# Side-chain changes in a nanobody against a Stress responsive A/B Barrel Domain

The target was a Stress responsive A/B Barrel Domain from Actinomycetes.

Target sequence: MPVAHVVTFTFVPGTPPETIAALSDGLRAVSAACTGIESYHHGGDLGLRPGTADYAIAAVFSDRDALARYLTHPEHLRVNADFGPIIAAKSSAQFAAGHQEQKVGRP

Starting nanobody, numbered sequentially along the chain: QVQLVESGGGLVQAGGSLRLSCAASGIDFSRSVMAWYRQDPGKQRALVARIFFYGITIYDDSVKGRFTISRDNAKNTVHLQMNSLKPEDTAVYYCNAYDYSNIKEYWGQGTQVTVSS

The two are predicted to dock like this:
């Protein structure tokens, strides 16, 4: 059963854009080092609505074991330790992504 | 080529002070998390102090109030001011860097600190 994993961050006020860029580079490296990731999206909030967080991760893992390997991966632990001090608030949820319907392709 | 070069180690009497320095080259220092680790014989390296490129510092509980980590981004150096030294502080001290531009960890060669009773 594929598992969706969604996280939002709000940063400490005044966090420089280059610090956020370093976080993004670290997350990209973690996703590249882990197996069983079906999709992995992350980035800064677009500001399309009021009251949104500053940053999000939206990923789909092939199963619970793939998510567990990601959450406990040494590079993930490093990113959490290194960037935890600039994260003022964090929310997350994991839910069953289900089977995607096959798209009707070309004949 | 990346180099982390430690200096300032040596022999000192208990209660004394030392200032360790680490000169970094070949890394993106402004995007590197810098740290000092120590290693006792037969043990794994243990964190002593860490300083983030955004200014926050973290210390092992055994050195809080006695050691101060600092960085100079203009000179690409990190320092460890070690005050009120104890014989238990005797170890090899290593400079450590994690460079988020290269996604890689680097280690210096280490400098010996010996605190005599």
């Amino acid at each position: 059963m594929p598992v969706a994993h969604v996280v939002t961050f709000t940063f400490v006020p005044g966090t420089p854009p280059e610090t956020i860029a370093a976080l993004s580079d670290g997350l990209r490296a973690v996703s590249a080092a882990c197996t069983g990731i079906e999709s992995y999206h992350h980035g800064g909030d677009l500001g399309l609505r009021p009251g949104t967080a500053d940053y999000a991760i939206a990923a789909v893992f092939s199963d619970r074991d793939a998510l567990a390997r990601y959450l406990t991966h040494p590079e993930h632990l490093r990113v959490n330790a290194d960037f935890g001090p600039i994260i003022a608030a964090k929310s997350s949820a994991q839910f069953a992504a289900g089977h995607q319907e096959q798209k009707v392709g070309r004949p | 080529q990346v180099q982390l070069v430690e200096s300032g180690g040596g022999l000192v009497q208990a209660g004394g002070s030392l200032r360790l320095s680490c000169a970094a080259s070949g890394i993106d220092f402004s995007r590197s998390v810098m740290a000092w680790y120590r290693q006792d014989p037969g043990k794994q390296r243990a964190l002593v102090a860490r300083i983030f490129f955004y200014g926050i510092t973290i210390y092992d509980d055994s050195v809080k109030g006695r050691f101060t980590i600092s960085r100079d981004n203009a000179k690409n150096t990190v320092h460890l001011q070690m005050n009120s030294l104890k014989p238990e502080d005797t170890a090899v001290y290593y400079c450590n860097a994690y460079d988020y531009s290269n996604i890689k960890e680097y280690w210096g060669q280490g400098t010996q600190v010996t605190v005599s009773s």

Nothing here was measured; every structure and every effect on binding is a computed prediction.

## Mutant 1: Phe53Ser

Phe53Ser seemed to diminish predicted affinity sharply. In the starting design, this CDR2 ring lay against the target's Thr19, Ala22 and Phe83, whereas the serine mutant could not be placed reliably. A small polar side chain presumably covered too little of that largely nonpolar patch. The starting sequence remained the working design.

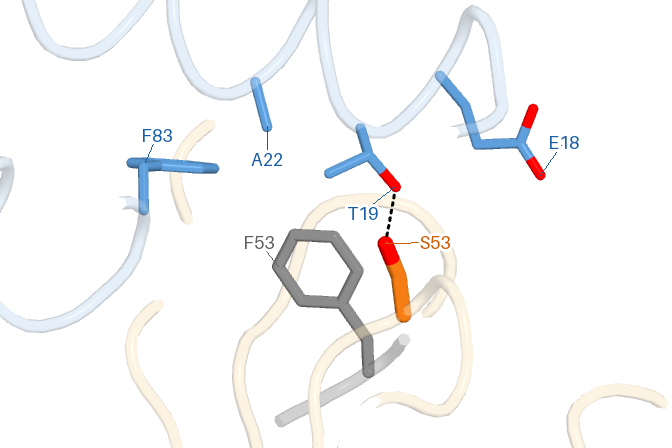
Phe53Ser beside target Thr19, Ala22 and Phe83, with the old side chain gray, the new one orange and target residues blue. Here and below, any dashes link polar atoms that lie close in one sampled model; the text goes by what most predictions agree on, which may be fewer bonds.

## Mutant 2: Phe52Thr

When Phe52Thr was applied, modelled binding strengthened greatly. The CDR2 phenylalanine had rested on target Asp82 and Pro85, while threonine only grazed Asp82. However, the binder's Arg50 gained a salt bridge to Asp82, and its Tyr54 traded target Pro85 for Phe83. Removing a bulky ring beside the carboxylate may have let these neighbors settle more favorably. This became the working design.

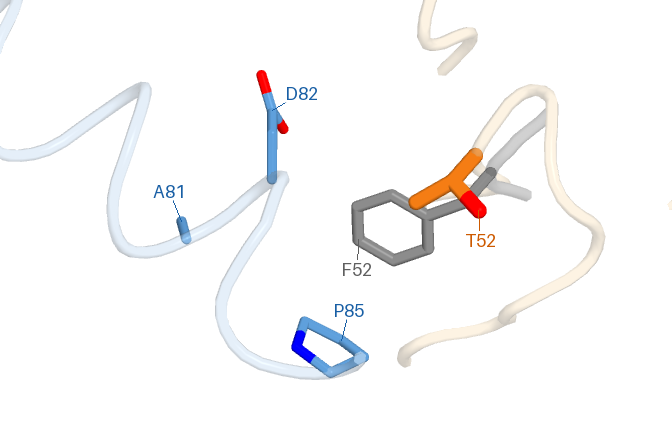
Phe52Thr near target Asp82 and Pro85.

## Mutant 3: Phe53Met

In silico, Phe53Met lowered affinity. Methionine kept the ring's contact with target Phe83 but lost Thr19 and Ala22, and the binder's Tyr54 switched from Phe83 back to Pro85. In this setting, the slimmer side chain apparently covered the patch less well, and it was not kept.

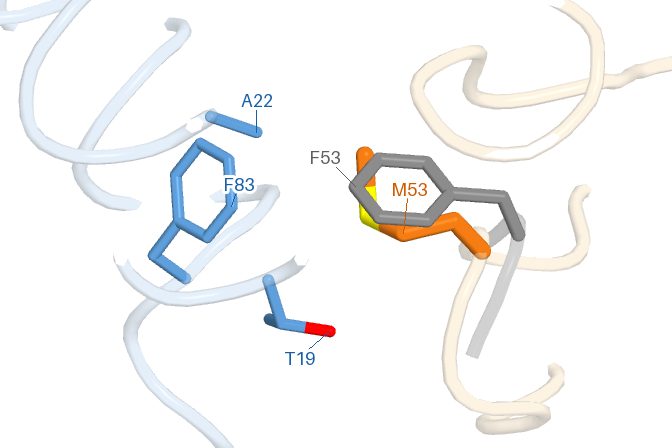
Phe53Met with target Thr19, Ala22 and Phe83.

## Mutant 4: Thr52Phe, Tyr54Phe, Lys104Pro

For Thr52Phe, Tyr54Phe and Lys104Pro together, the predicted change in binding was a large decrease. No dependable complex emerged. The first change undid the earlier gain. The second removed the hydroxyl from a CDR2 tyrosine that had touched target Thr19, Phe83 and Ile86 and hydrogen-bonded to the Asp82 backbone. The third stiffened CDR3 at a position with no regular target contact. Any could have contributed, and all were dropped.

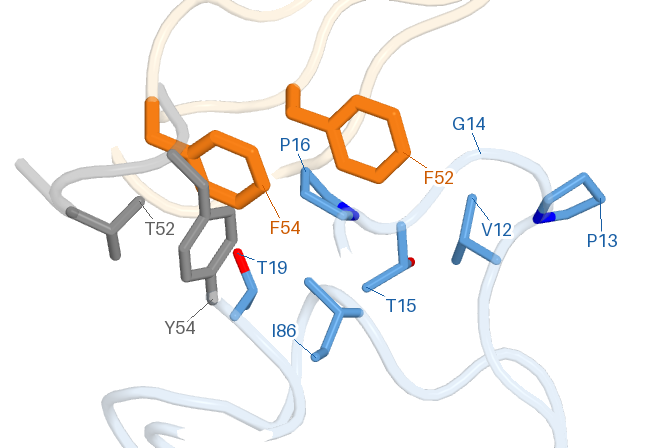
Tyr54Phe and Thr52Phe, with target residues including Pro16, Thr19 and Ile86.

## Mutant 5: Val33Arg, Tyr54Ser

Val33Arg with Tyr54Ser appeared to cut computed affinity severely. In CDR1, arginine kept valine's contact with target Asp82 and added a salt bridge, but brought its positive charge close to target Arg78. Serine lost the tyrosine's hydrogen bond and nearly all its packing, just brushing target Ile86. The new salt bridge evidently could not offset the repulsion, the missing ring or both, so the pair was discarded.

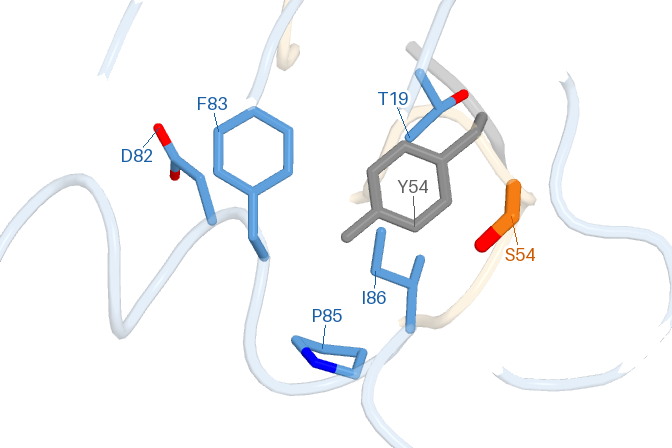
Tyr54Ser with target Thr19, Asp82, Phe83, Pro85 and Ile86.

## Mutant 6: Arg31Lys, Phe53Met, Ile56Leu

With Arg31Lys, Phe53Met and Ile56Leu in place, binding was predicted to strengthen. In CDR1, lysine preserved the salt bridge to target Asp25 and the contact with Ala22, and lay against Ala21 instead of hydrogen-bonding to its backbone. Methionine now reached target Thr19 as well as Phe83, while leucine sat on Pro85 as isoleucine had.

Elsewhere in the binder, Tyr54 exchanged Phe83 for Pro85, Arg50 lost its bridge to Asp82, and Ile103 left Asp25. Since methionine alone had been unfavorable, its companions probably compensated for it or improved its fit, though their shares could not be separated. All three entered the working design.

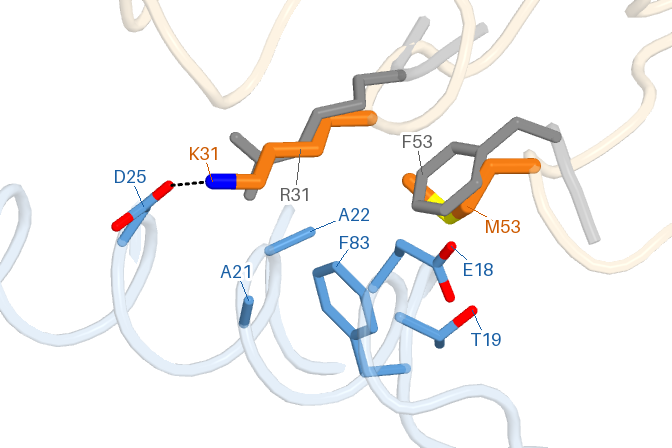
Arg31Lys and Phe53Met with target Thr19, Ala21, Ala22, Asp25 and Phe83.

## Mutant 7: Tyr100Gln

In the calculations, Tyr100Gln lowered affinity drastically. This CDR3 tyrosine had spanned two target helices, touching Ala22 and Gly26 on one and Arg78, Asp82 and Phe83 on the other, with a hydrogen bond to Asp82. Glutamine gave no convincing docked structure. It can form hydrogen bonds, but probably lacked the reach and broad face needed here. Tyrosine stayed.

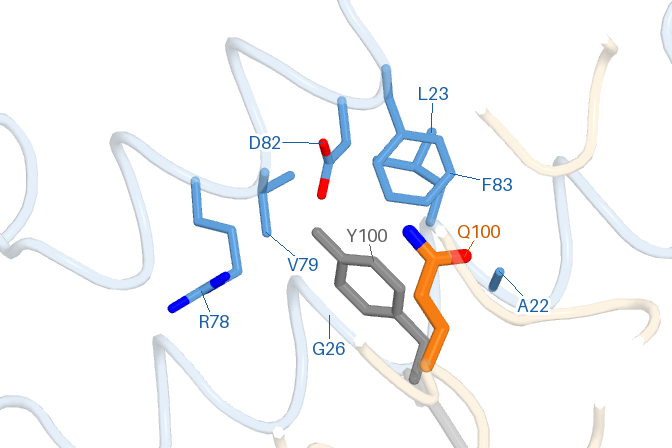
Tyr100Gln laid onto the earlier design's pose, with target Ala22, Gly26, Arg78, Asp82 and Phe83.

## Mutant 8: Lys31Pro

The computed effect of Lys31Pro was a steep fall in binding. Lysine had lain along target Ala21 and Ala22 and paired with Asp25; proline made only a glancing contact with Ala22. The binder's Ile103 regained Asp25, but that was apparently no substitute for a long, positively charged side chain. Proline may also have distorted CDR1, and it was not adopted.

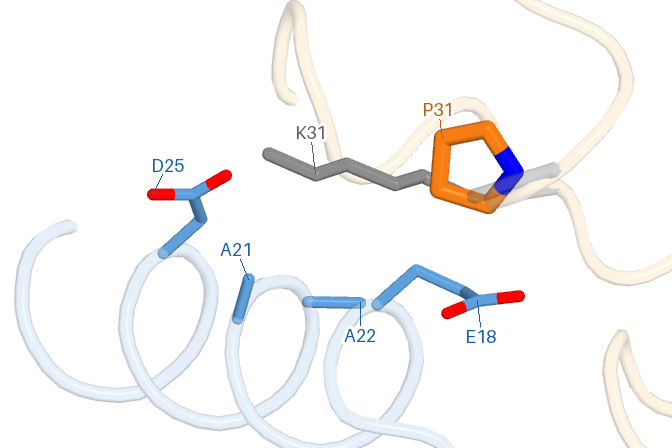
Lys31Pro beside target Ala21, Ala22 and Asp25.

## Mutant 9: Tyr100Phe

Tyr100Phe seemed to erode predicted affinity badly. The ring that had packed between the target helices was still present, yet the nanobody no longer had a well-defined position. With only the hydroxyl removed, the hydrogen bond to target Asp82 was the likeliest loss. Taken with the glutamine result, this suggested that the site needed ring and hydroxyl together. The working design kept its tyrosine.

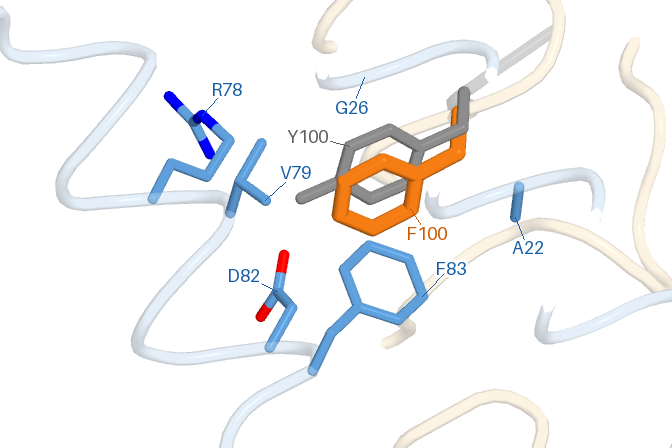
Tyr100Phe superposed on the earlier design's pose, with target Ala22, Gly26, Arg78, Asp82 and Phe83.

## Mutant 10: Ser101Tyr

When Ser101Tyr was introduced, modelled binding weakened. Both side chains at this CDR3 position only skimmed target Asp25, so the added bulk bought no new interaction. The contacts did not explain the decline, and serine was retained.

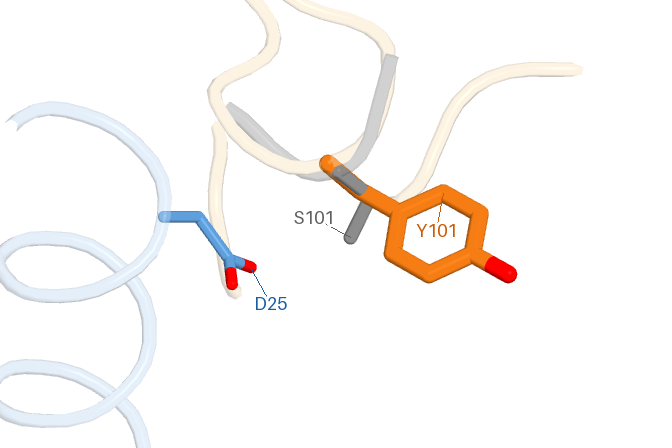
Ser101Tyr next to target Asp25.

## Mutant 11: Val33Leu, Tyr54Arg, Tyr100Phe

In silico, Val33Leu, Tyr54Arg and Tyr100Phe together reduced affinity greatly. The mutant had no trustworthy binding mode. Leucine added bulk where valine had met target Asp82, and arginine put a charge where tyrosine had covered target Thr19, Pro85 and Ile86. Because Tyr100Phe had been so damaging alone, the result said little about the other two. None was carried forward.

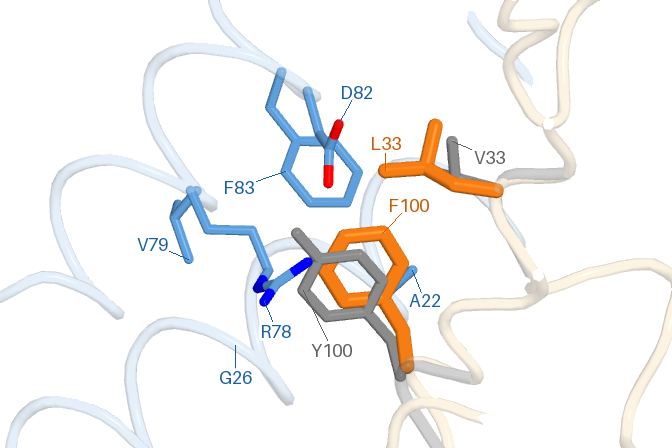
Tyr100Phe and Val33Leu on the earlier design's pose, with target residues including Arg78, Asp82 and Phe83.

## Mutant 12: Tyr54Arg, Ser101Asn, Ile103Val

For Tyr54Arg, Ser101Asn and Ile103Val, the prediction was a large loss of binding. Although the binder's Tyr100 was intact, the complex could not be modelled with confidence. Ser101 had hardly engaged the target, and Ile103 in CDR3 had rested only on target Ala29. Replacing the well-packed Tyr54 with a flexible cation was therefore the leading suspect, though unproven. The set was rejected.

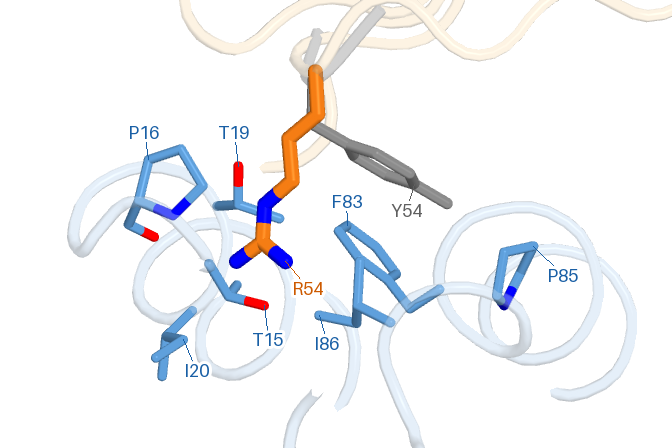
Tyr54Arg overlaid on the earlier design's pose, near target Thr19, Phe83, Pro85 and Ile86.

## Mutant 13: Tyr54Arg, Tyr98Ala, Tyr100Thr

Tyr54Arg, Tyr98Ala and Tyr100Thr appeared to diminish computed affinity profoundly. Three interface tyrosines went at once, including Tyr98 in CDR3, which had hydrogen-bonded to target Glu75 and leaned on Arg78. No credible complex remained, plausibly because so much aromatic surface and hydrogen bonding had gone. The working design was unchanged.

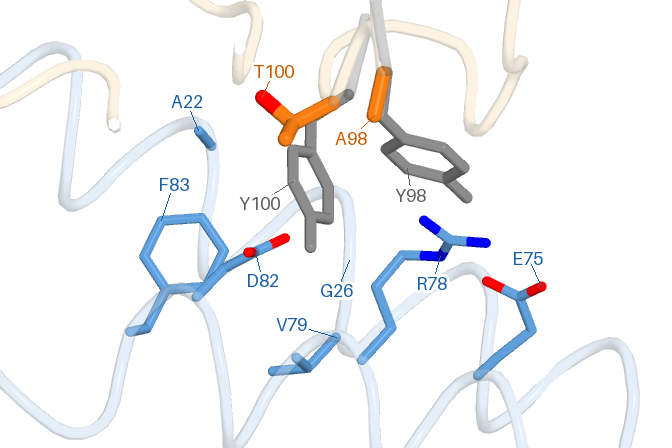
Tyr100Thr and Tyr98Ala placed on the earlier design's pose, with target Glu75, Arg78, Asp82 and Phe83.

## Mutant 14: Leu56Trp

With Leu56Trp applied, binding was expected to weaken. Tryptophan lay on target Pro85 just as leucine had, and found no further partner. The large ring may have been awkward to accommodate, but the contacts showed no clear cause. Leucine stayed.

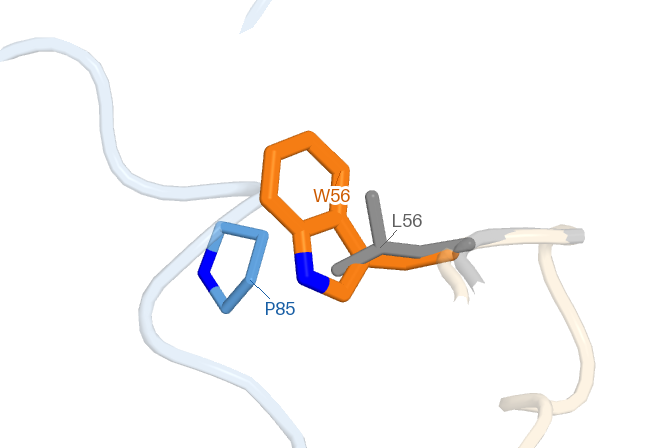
Leu56Trp against target Pro85.

## Mutant 15: Leu56Asn, Tyr98Arg

In the model, Leu56Asn with Tyr98Arg left affinity about the same. Asparagine still touched target Pro85. Arginine turned the hydrogen bond with target Glu75 into a salt bridge and stayed against target Arg78, but its charge, like that of the binder's Arg50, now lay near that positive side chain. Attraction and repulsion may have cancelled, or one change may have masked the other. The pair was not taken up.

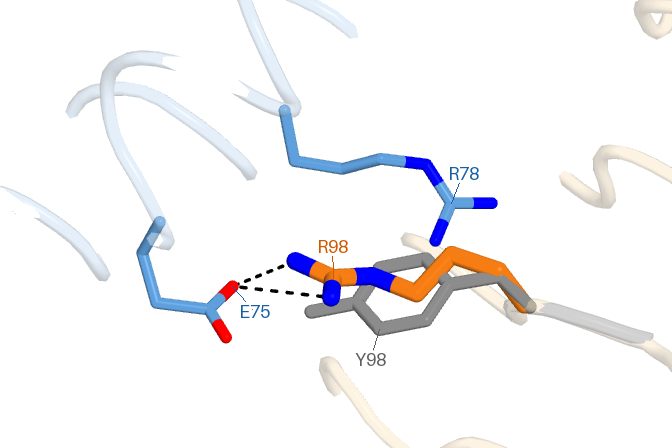
Tyr98Arg with target Glu75 and Arg78.

## Mutant 16: Met53Pro, Leu56Glu, Lys104Arg

The computed change in binding for Met53Pro, Leu56Glu and Lys104Arg was a sharp decrease. The nanobody's placement became uncertain. Proline removed the side chain that had reached target Thr19 and Phe83 and may have bent CDR2, while glutamate put a charge where leucine had met target Pro85. These looked likelier causes than the conservative swap at binder position 104, where lysine had no lasting target contact. All were left behind.

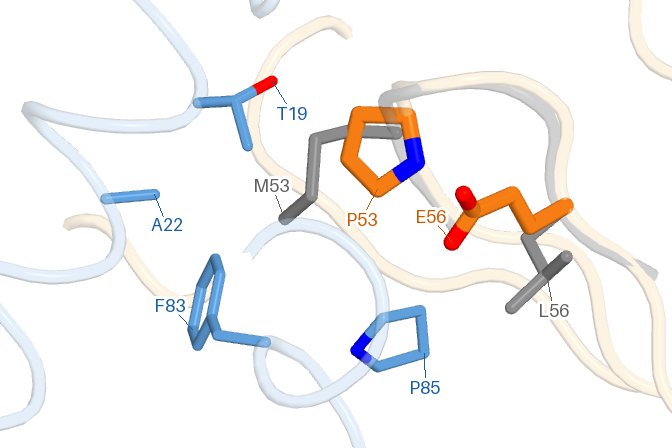
Met53Pro and Leu56Glu on the earlier design's pose, with target Thr19, Ala22, Phe83 and Pro85.

## Mutant 17: Asp28Thr, Asn102Ser

Asp28Thr with Asn102Ser seemed to enhance predicted affinity. Neither position, in CDR1 and CDR3 respectively, touched the target consistently before or after, so direct contacts could not account for the gain. An effect on loop shape or overall charge was conceivable. Both joined the working design.

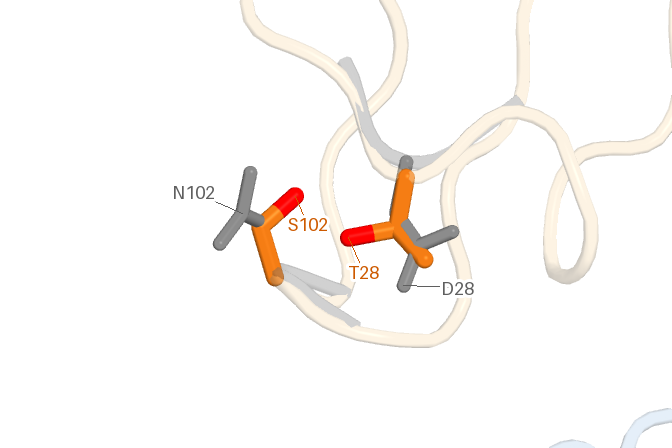
Asp28Thr and Asn102Ser, with no target residue close enough to be drawn.

## The final design and what the target favored

Mutant 17 was the best overall, carrying Asp28Thr, Arg31Lys, Phe52Thr, Phe53Met, Ile56Leu and Asn102Ser. It had a confidently modelled interface and was predicted to bind far better than the starting nanobody.

Final sequence: QVQLVESGGGLVQAGGSLRLSCAASGITFSKSVMAWYRQDPGKQRALVARITMYGLTIYDDSVKGRFTISRDNAKNTVHLQMNSLKPEDTAVYYCNAYDYSSIKEYWGQGTQVTVSS

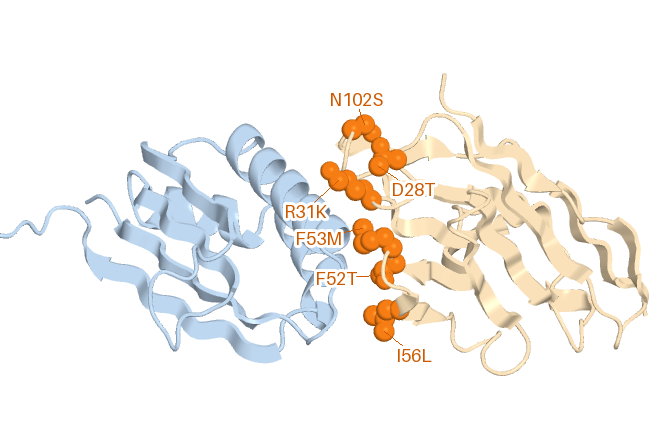
The whole final complex, with the target pale blue, the binder pale orange and side chains that differ from the start as orange spheres.

The predictions favored a binder anchored by Tyr100, with its ring between the two target helices and its hydroxyl available to Asp82. At binder position 31 they favored a long, positive side chain paired with target Asp25. In CDR2 they preferred threonine to phenylalanine at 52, a sizeable hydrophobe at 53 against target Thr19 and Phe83, and a medium-sized residue at 56 on Pro85. Tyr54 also looked worth preserving, although it was never changed alone. The binder's Val33, Tyr98 and Ile103 completed the interface, meeting target Asp82, Glu75 with Arg78, and Ala29 respectively.

The predictions argued against losing either the ring or the hydroxyl at 100, serine at 53, proline at 31, and large aromatics at 52, 56 or 101. Arginine at 33 or 98 gained a salt bridge but also approached target Arg78, and neither mutant containing one improved the computed binding.